# Changes to a nanobody designed against MlpB

The target is MlpB from Weeksellaceae.

Target sequence: MDTVWTLVCCRTGHTTQIGELVPSDEVCMVNDAYIDKKQFEVKFDGKTYYGCCEMCKERIPKDATVRMAIDPYSHKQVDKANAVIAVTGNNGEVSYFENKENYAKYVKKQ

Starting nanobody, numbered sequentially like the target: EVQLVESGGGLVQAGGSLRLSCVASGITISKRRMAWYRQPPGNERDWVATIEPYGTMYADSVKGRFTVSRDNAKNTLYLQMNSLEPEDTATYYCWDFRGMIWGQGTLVTVSS

This is the structural model for those sequences.
């Protein structure tokens, strides 16, 4: 696996405001970054995921861990296809919430 | 420049234990989503375990036997592997999701 190719392919997007909800189709679900541009759609097991490049498109069906995340409020596992997604870190880093209630509670605590 | 360097692999008999290390430089791993993968001889790279700030996840084949952890002071990710089976034989890789970076790998061979 070529580390250099991966870095060039999936560059992170623009600076955005922490706490902002973002649309799932503008997130690369392999590196968990908001890129502020439509990502490649990947359908798997009746669900829709998104990735920033060809490597990401190929990885998503094969790799359960890139399809799942841990909700930072509840600490429970959430499927990225069903998640409420918000920017929670620098350079477009996102987190995945099970629902808007968990998102709201998390943001309020920050 | 971000680098991940795995170590701790070797030959071990079935039922034994090994602890793998992944030393990171160029990033601070304390709050990053990171993972271990493995590539059995002649096969594709498979997910093993993931650590996030708020929890861990494991592939079904290693649940209860493997534990992922990290030491923030040493900037090091660990994989504790217990009750090893010949099917665990593989090159083990550390992965940083944010940087999309692999380490060089460390070979684990489990003999029967």
């Amino acid at each position: 696996m070529d580390t250099v190719w991966t870095l060039v392919c999936c560059r992170t997007g623009h600076t955005t405001q922490i706490g902002e909800l973002v649309p799932s189709d503008e997130v690369c679900m392999v590196n968990d970054a908001y890129i502020d541009k439509k990502q490649f759609e990947v359908k798997f097991d009746g669900k829709t995921y998104y990735g920033c490049c060809e490597m990401c498109k190929e990885r998503i069906p094969k790799d359960a861990t890139v399809r799942m995340a841990i909700d930072p409020y509840s600490h429970k596992q959430v499927d990225k296809a069903n998640a409420v997604i918000a920017v929670t870190g620098n350079n477009g880093e996102v987190s995945y919430f099970e629902n808007k209630e968990n998102y709201a509670k998390y943001v309020k605590k920050q | 420049e971000v680098q991940l360097v795995e170590s701790g692999g070797g030959l071990v008999q079935a039922g034994g234990s090994l602890r793998l290390s992944c030393v990171a430089s160029g990033i601070t791993i304390s709050k990053r989503r990171m993972a271990w993968y493995r590539q059995p001889p002649g096969n594709e790279r498979d997910w093993v375990a993931t650590i996030e700030p708020y929890g861990t996840m494991y592939a079904d084949s290693v649940k209860g036997r493997f534990t992922v952890s990290r030491d923030n002071a040493k900037n090091t990710l660990y994989l504790q592997m217990n009750s090893l089976e010949p099917e665990d034989t593989a090159t083990y890789y550390c992965w940083d999701f944010r940087g999309m970076i692999w380490g060089q790998g460390t070979l684990v061979t489990v003999s029967s």

All structures and outcomes described here are computational predictions about the interface, not measurements.

(1) In M57Q+F97V, the binder gives up M57 of CDR2, which rests on target M68, I70 and Q77, and F97 of CDR3, which covers target T65. The changes yield a binder predicted to grip far less firmly than the starting design. It has no reliable pose, possibly because both changes reduce nonpolar contact.

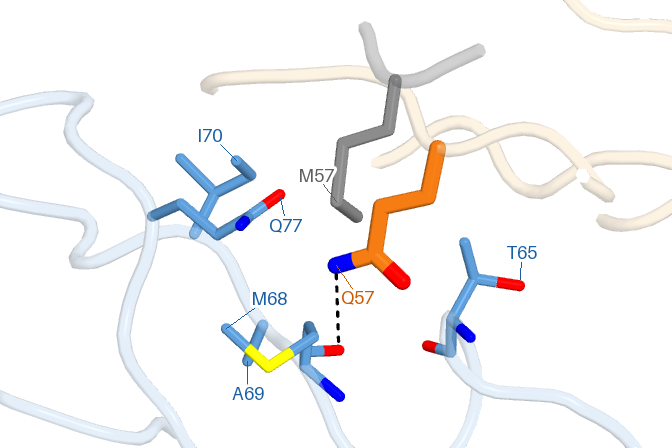
M57Q, with the old side chain gray, the new one orange, and target T65, M68, I70 and Q77 blue. These views use one predicted model apiece and draw its polar contacts as dashes; a bond that most other predictions lack is treated as absent in the text.

(2) R33K+M100Q alters CDR1 and CDR3. Binder R33 forms a salt bridge with target D32 and hydrogen bonds to T65 and the M68 backbone; binder M100 touches target C10 and N31. According to the prediction, this candidate binds better than the start, and it becomes the current lead. K33 keeps the salt bridge but not the hydrogen bonds, while Q100 meets target V8 and hydrogen-bonds to N31. An amide may suit this partly polar patch, though either change could be responsible.

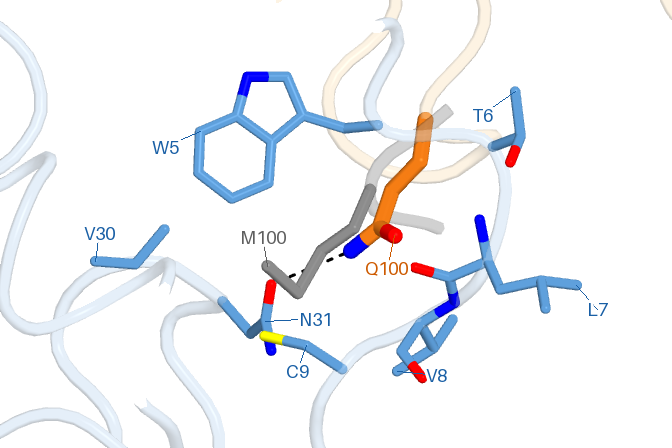
M100Q beside target V8, C9 and N31.

(3) K31G+W95Y replaces binder K31 in CDR1, which has no lasting contact, and W95 in CDR3, which leans on target W5. The computed verdict is an improved binder, and both changes are carried forward. Y95 lies against target R59 and hydrogen-bonds to it, and binder W102 gains a hydrogen bond to the target W5 backbone. These bonds may explain the gain, although G31 could contribute.

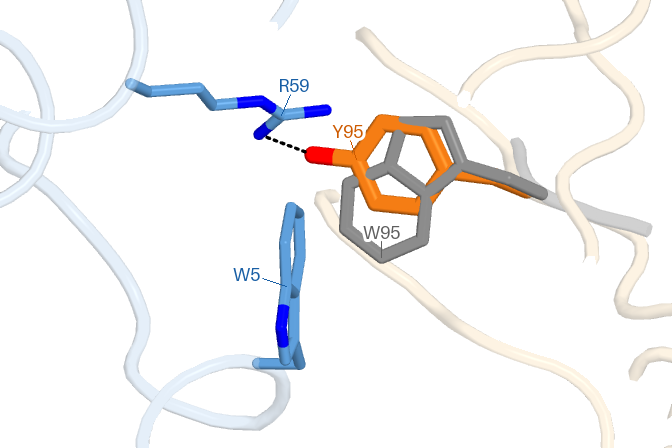
W95Y beside target W5 and R59.

(4) Y54R+M57I alters CDR2, where Y54 contacts target P72 and H75, and M57 contacts target M68, A69, I70 and Q77. The resulting binder is expected to hold far less firmly than the current lead. It cannot be placed with confidence; a charged or branched side chain may fit this largely nonpolar stretch poorly.

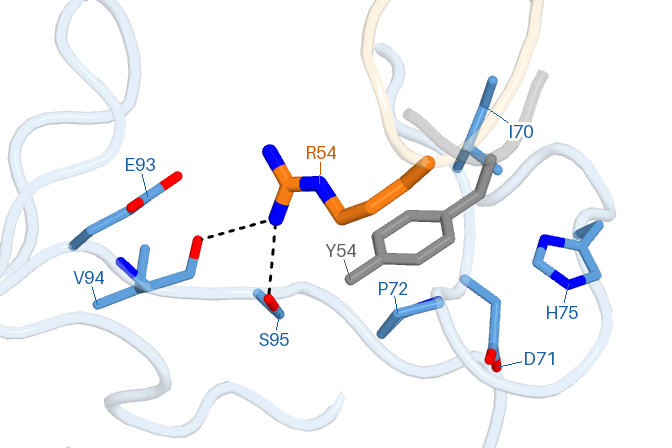
Y54R near target I70, P72 and H75.

(5) K33M+Y95P replaces the binder lysine paired with target D32 and the tyrosine bonded to target R59. In the prediction, the candidate binds far worse than the current lead. Its pose is uncertain. Methionine cannot form the salt bridge, and proline may distort the base of CDR3.

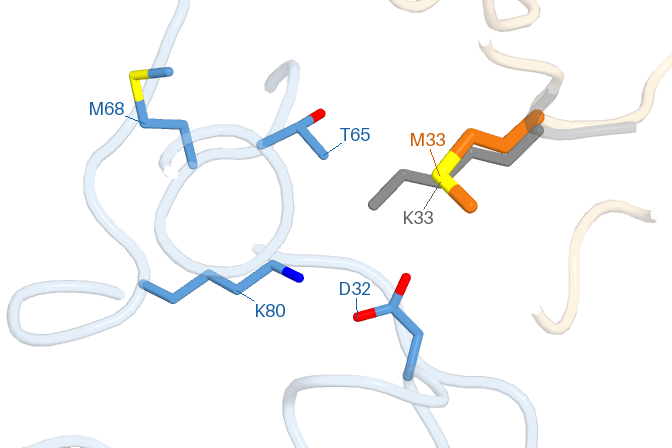
K33M laid onto the earlier design's pose, with target D32, T65 and K80.

(6) M57I+Q100L changes binder M57, on the target strand from M68 to I70, and binder Q100, which touches target V8 and R11 and hydrogen-bonds to N31 and the C9 backbone. The modelled verdict is a binder greatly impaired relative to the current lead. No dependable pose emerges. Leucine lacks the amide's bonding groups, and isoleucine may follow the strand less well than flexible methionine.

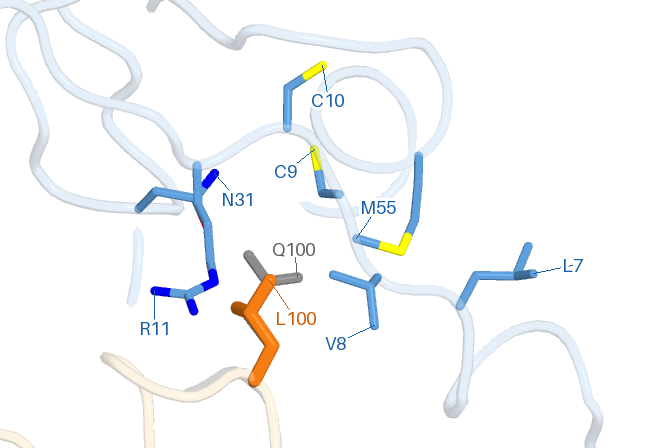
Q100L laid onto the earlier design's pose, with target V8, C9, R11 and N31.

(7) Y54G+R98Y removes the binder ring lying on target P72 and H75 and the CDR3 arginine paired with target E93. This yields a predicted grip less firm than the current lead's. The G54 backbone hydrogen-bonds to target H75, and Y98 touches target A33, N91 and E93 and bonds to the G13 and N91 backbones. Among other shifts, binder E44 loses its salt bridge to target K62, and binder Q100 its bond to target N31. These losses and the missing ring may outweigh the new contacts.

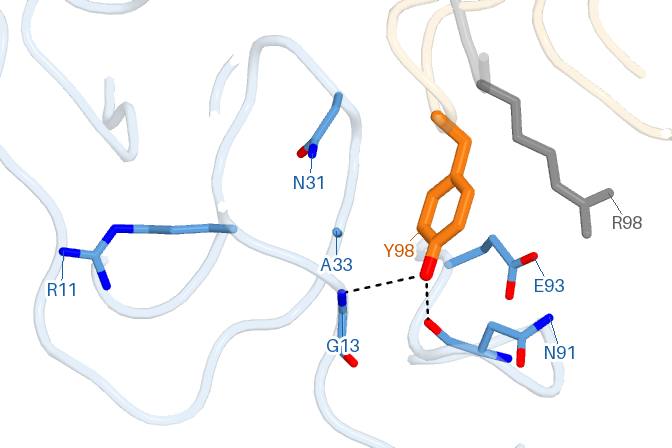
R98Y among target G13, A33, N91 and E93.

(8) E52F+G99Q changes E52 in CDR2, which contacts target I70 and hydrogen-bonds to its backbone, and G99 in CDR3, which grazes target R11. The candidate is predicted to bind far worse than the current lead. F52 rests on target A69 and I70 without the hydrogen bond, Q99 still only grazes R11, and binder Q100 leaves target V8. Added bulk at either site may disturb the fit.

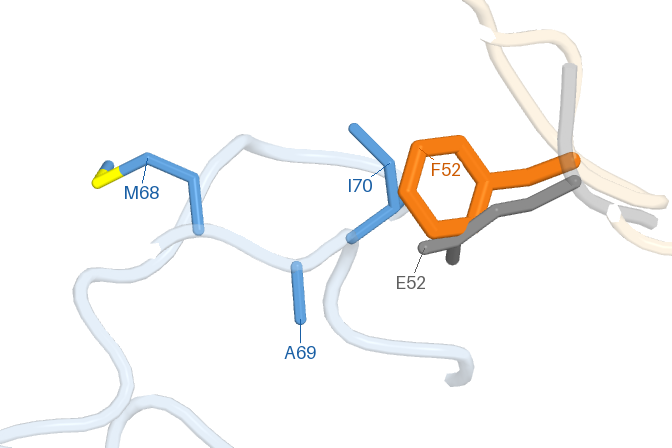
E52F beside target M68, A69 and I70.

(9) Y54L+Y95F replaces the binder tyrosines that respectively cover target P72 and H75 and bond to target R59. The computed verdict is a large impairment against the current lead. There is no trustworthy pose to inspect, but losing the ring at 54 or either hydroxyl could be the cause.

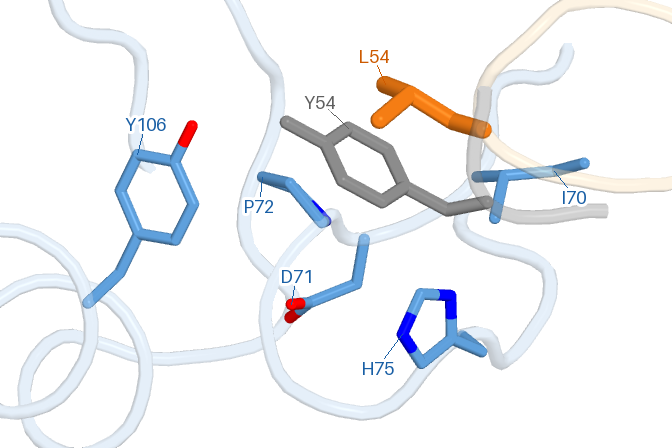
Y54L near target P72, H75 and Y106.

(10) Y95W+Q100I changes binder Y95, hydrogen-bonded to target R59, and binder Q100, hydrogen-bonded to target C9 and N31. The pair yields a binder expected to grip much less firmly than the current lead. Its placement is unresolved. Since the starting design docks with W95, isoleucine or the combination seems likelier to be at fault than tryptophan alone.

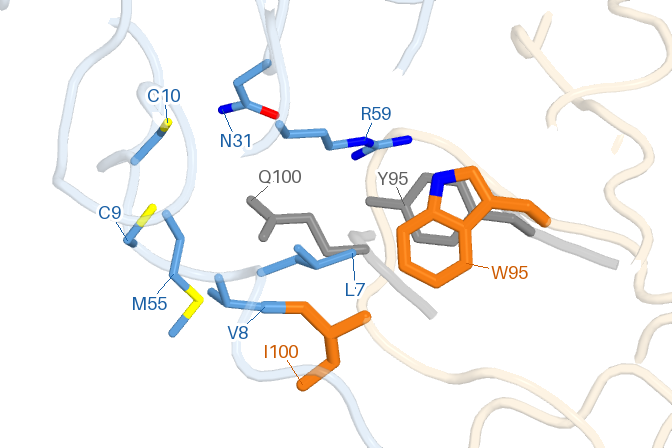
Y95W+Q100I near target V8, C9, N31 and R59.

(11) F97S+Q100I replaces the binder ring over target T65 and the glutamine beside target V8, C9, R11 and N31. According to the prediction, binding is far worse than for the current lead. S97 hydrogen-bonds to target R59 and T65, and I100 moves onto R59. Binder K33 trades target D32 for T65 and M68, while binder Y37 loses its contacts with target R59 and D63. The interface apparently shifts, and the new bonds do not seem to compensate.

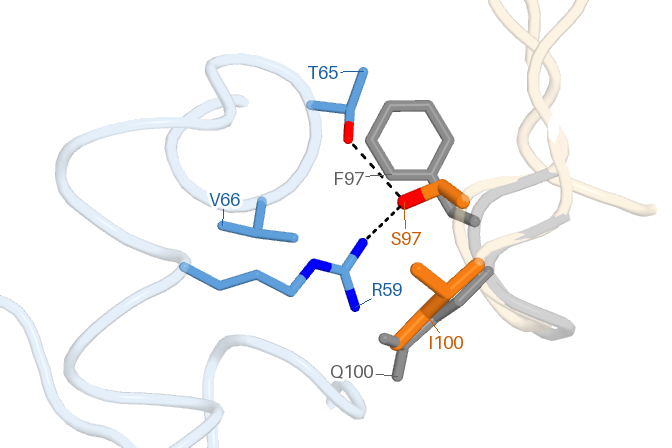
F97S+Q100I, with the old binder laid onto the new pose, near target R59, T65 and V66.

(12) P53R+R98G changes P53 in CDR2, which has no persistent contact, and R98 in CDR3, which pairs with target E93. The predicted verdict is an improved binder, which becomes the current lead. Neither new residue steadily engages the target, and both the salt bridge and the hydrogen bond from binder E52 to target I70 disappear. The contacts do not explain the gain.

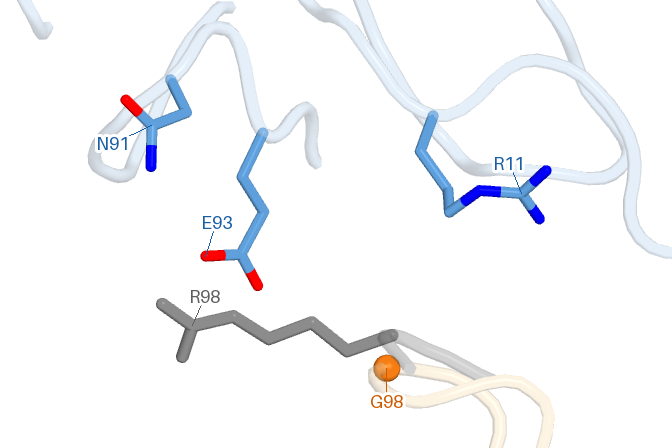
R98G near target R11, N91 and E93.

(13) T50N+G55Y alters CDR2, where T50 hydrogen-bonds to target T65 and G55 brushes target I70. The changes yield a modelled grip far weaker than the current lead's. No pose is well supported. Asparagine may miss the geometry of the threonine bond, or tyrosine may crowd the loop.

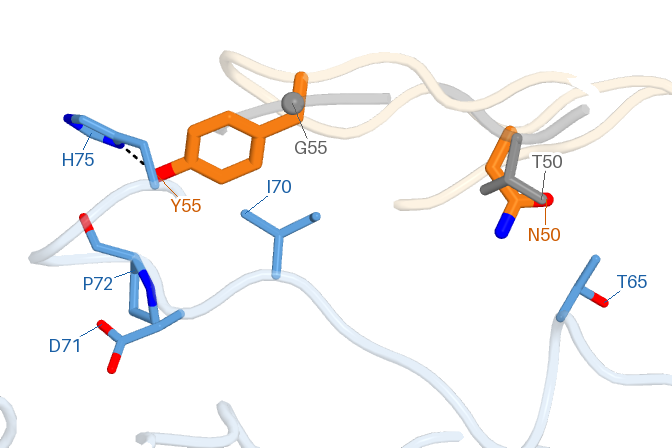
T50N+G55Y near target T65, I70 and P72.

(14) Y54F+Y95W changes binder Y54, which now lies on target I70, P72 and H75 and hydrogen-bonds to Y106, and binder Y95, now only skimming target R59. The prediction has this candidate binding worse than the current lead. F54 keeps the packing but not the bond, and W95 likewise skims R59. This points to the Y54 hydroxyl, though its effect is not isolated.

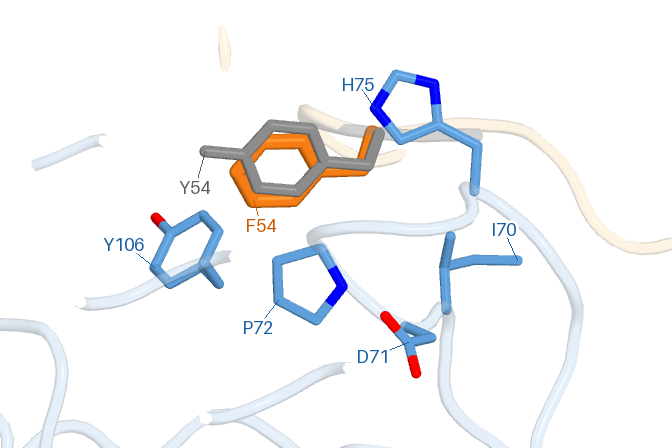
Y54F beside target I70, P72, H75 and Y106.

(15) F97W+Q100D changes binder F97, on target T65, and binder Q100, which touches target V8 and bonds to the C9 backbone. The computed verdict is a binder impaired relative to the current lead. W97 reaches target V30, R59 and V66 instead, while D100 makes only glancing contact with target W5. The larger ring probably fails to make up for the lost contacts.

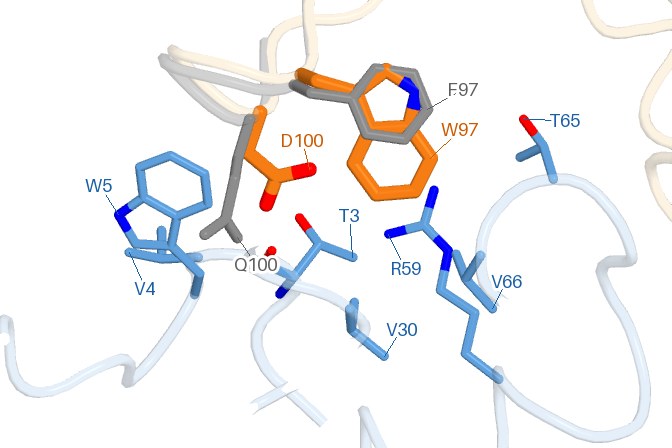
F97W+Q100D near target W5, V30, R59 and V66.

(16) E52K+Y95R puts positive charges in place of binder E52, which rests on target I70, and binder Y95, at the edge of target R59. This yields a binder predicted to hold far less firmly than the current lead. It finds no reliable pose. Repulsion between R95 and target R59 is a plausible cause, as is the charge reversal at 52.

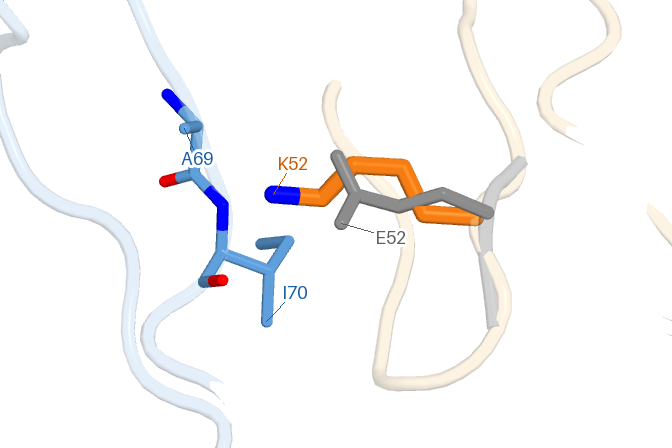
E52K laid onto the earlier design's pose, with target A69 and I70.

(17) E52Y+Y54H changes CDR2 residues that share target I70, with Y54 also engaging target P72, H75 and Y106. According to the prediction, the candidate binds far worse than the current lead. Its pose is undetermined. A ring at 52 may be too bulky, as with E52F, and histidine may fall short of target Y106.

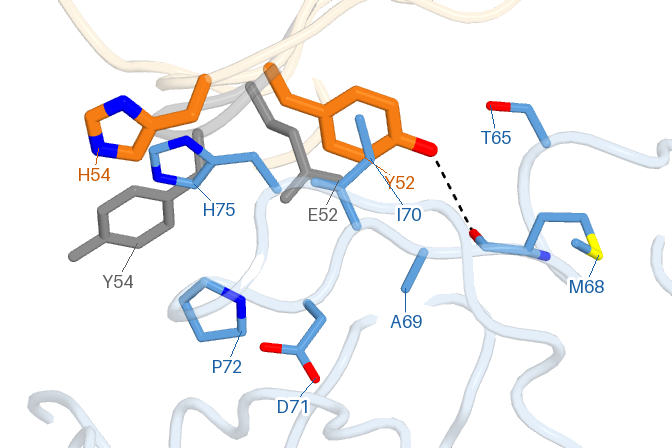
E52Y+Y54H near target A69, I70, P72 and H75.

The best design is candidate 12, which carries K31G+R33K+P53R+W95Y+R98G+M100Q. Its interface is modelled with confidence, and it is predicted to bind far better than the start.

Final sequence: EVQLVESGGGLVQAGGSLRLSCVASGITISGRKMAWYRQPPGNERDWVATIERYGTMYADSVKGRFTVSRDNAKNTLYLQMNSLEPEDTATYYCYDFGGQIWGQGTLVTVSS

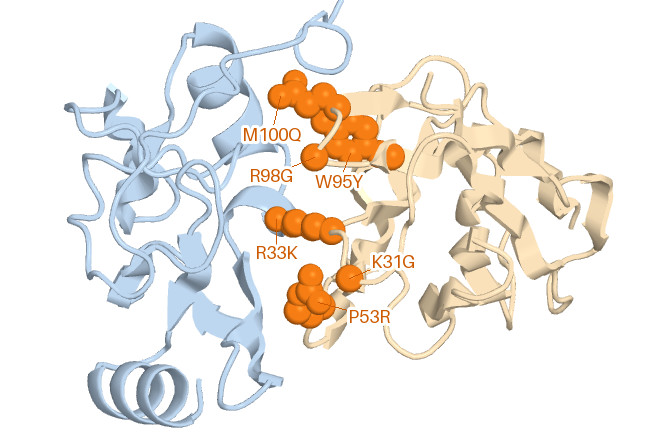
The final complex, with the target pale blue, the binder pale orange and side chains that differ from the start as orange spheres.

The predictions favor a binder whose CDR2 covers the target from M68 to Q77, with flexible methionine at 57, glutamate at 52, and a tyrosine at 54 whose hydroxyl reaches target Y106. They also favor lysine at 33 opposite target D32, threonine at 50 and phenylalanine at 97 around target T65, tyrosine at 95 near target R59, and a neutral amide at 100 for the target C9 backbone. The binder's framework, never varied, adds Y37 against target R59 and D63, E44 against target K62, W47 against target A64 and T65, and R45 and W102 against target W5.

Binder positions 31, 53 and 98 appear to need no steady contact. The predictions disfavor candidates with rings or positive charge at 52, replacements for Y54, M57 or F97, proline or arginine at 95, and branched nonpolar or acidic residues at 100. Because every candidate pairs two changes, each single-position preference remains an inference.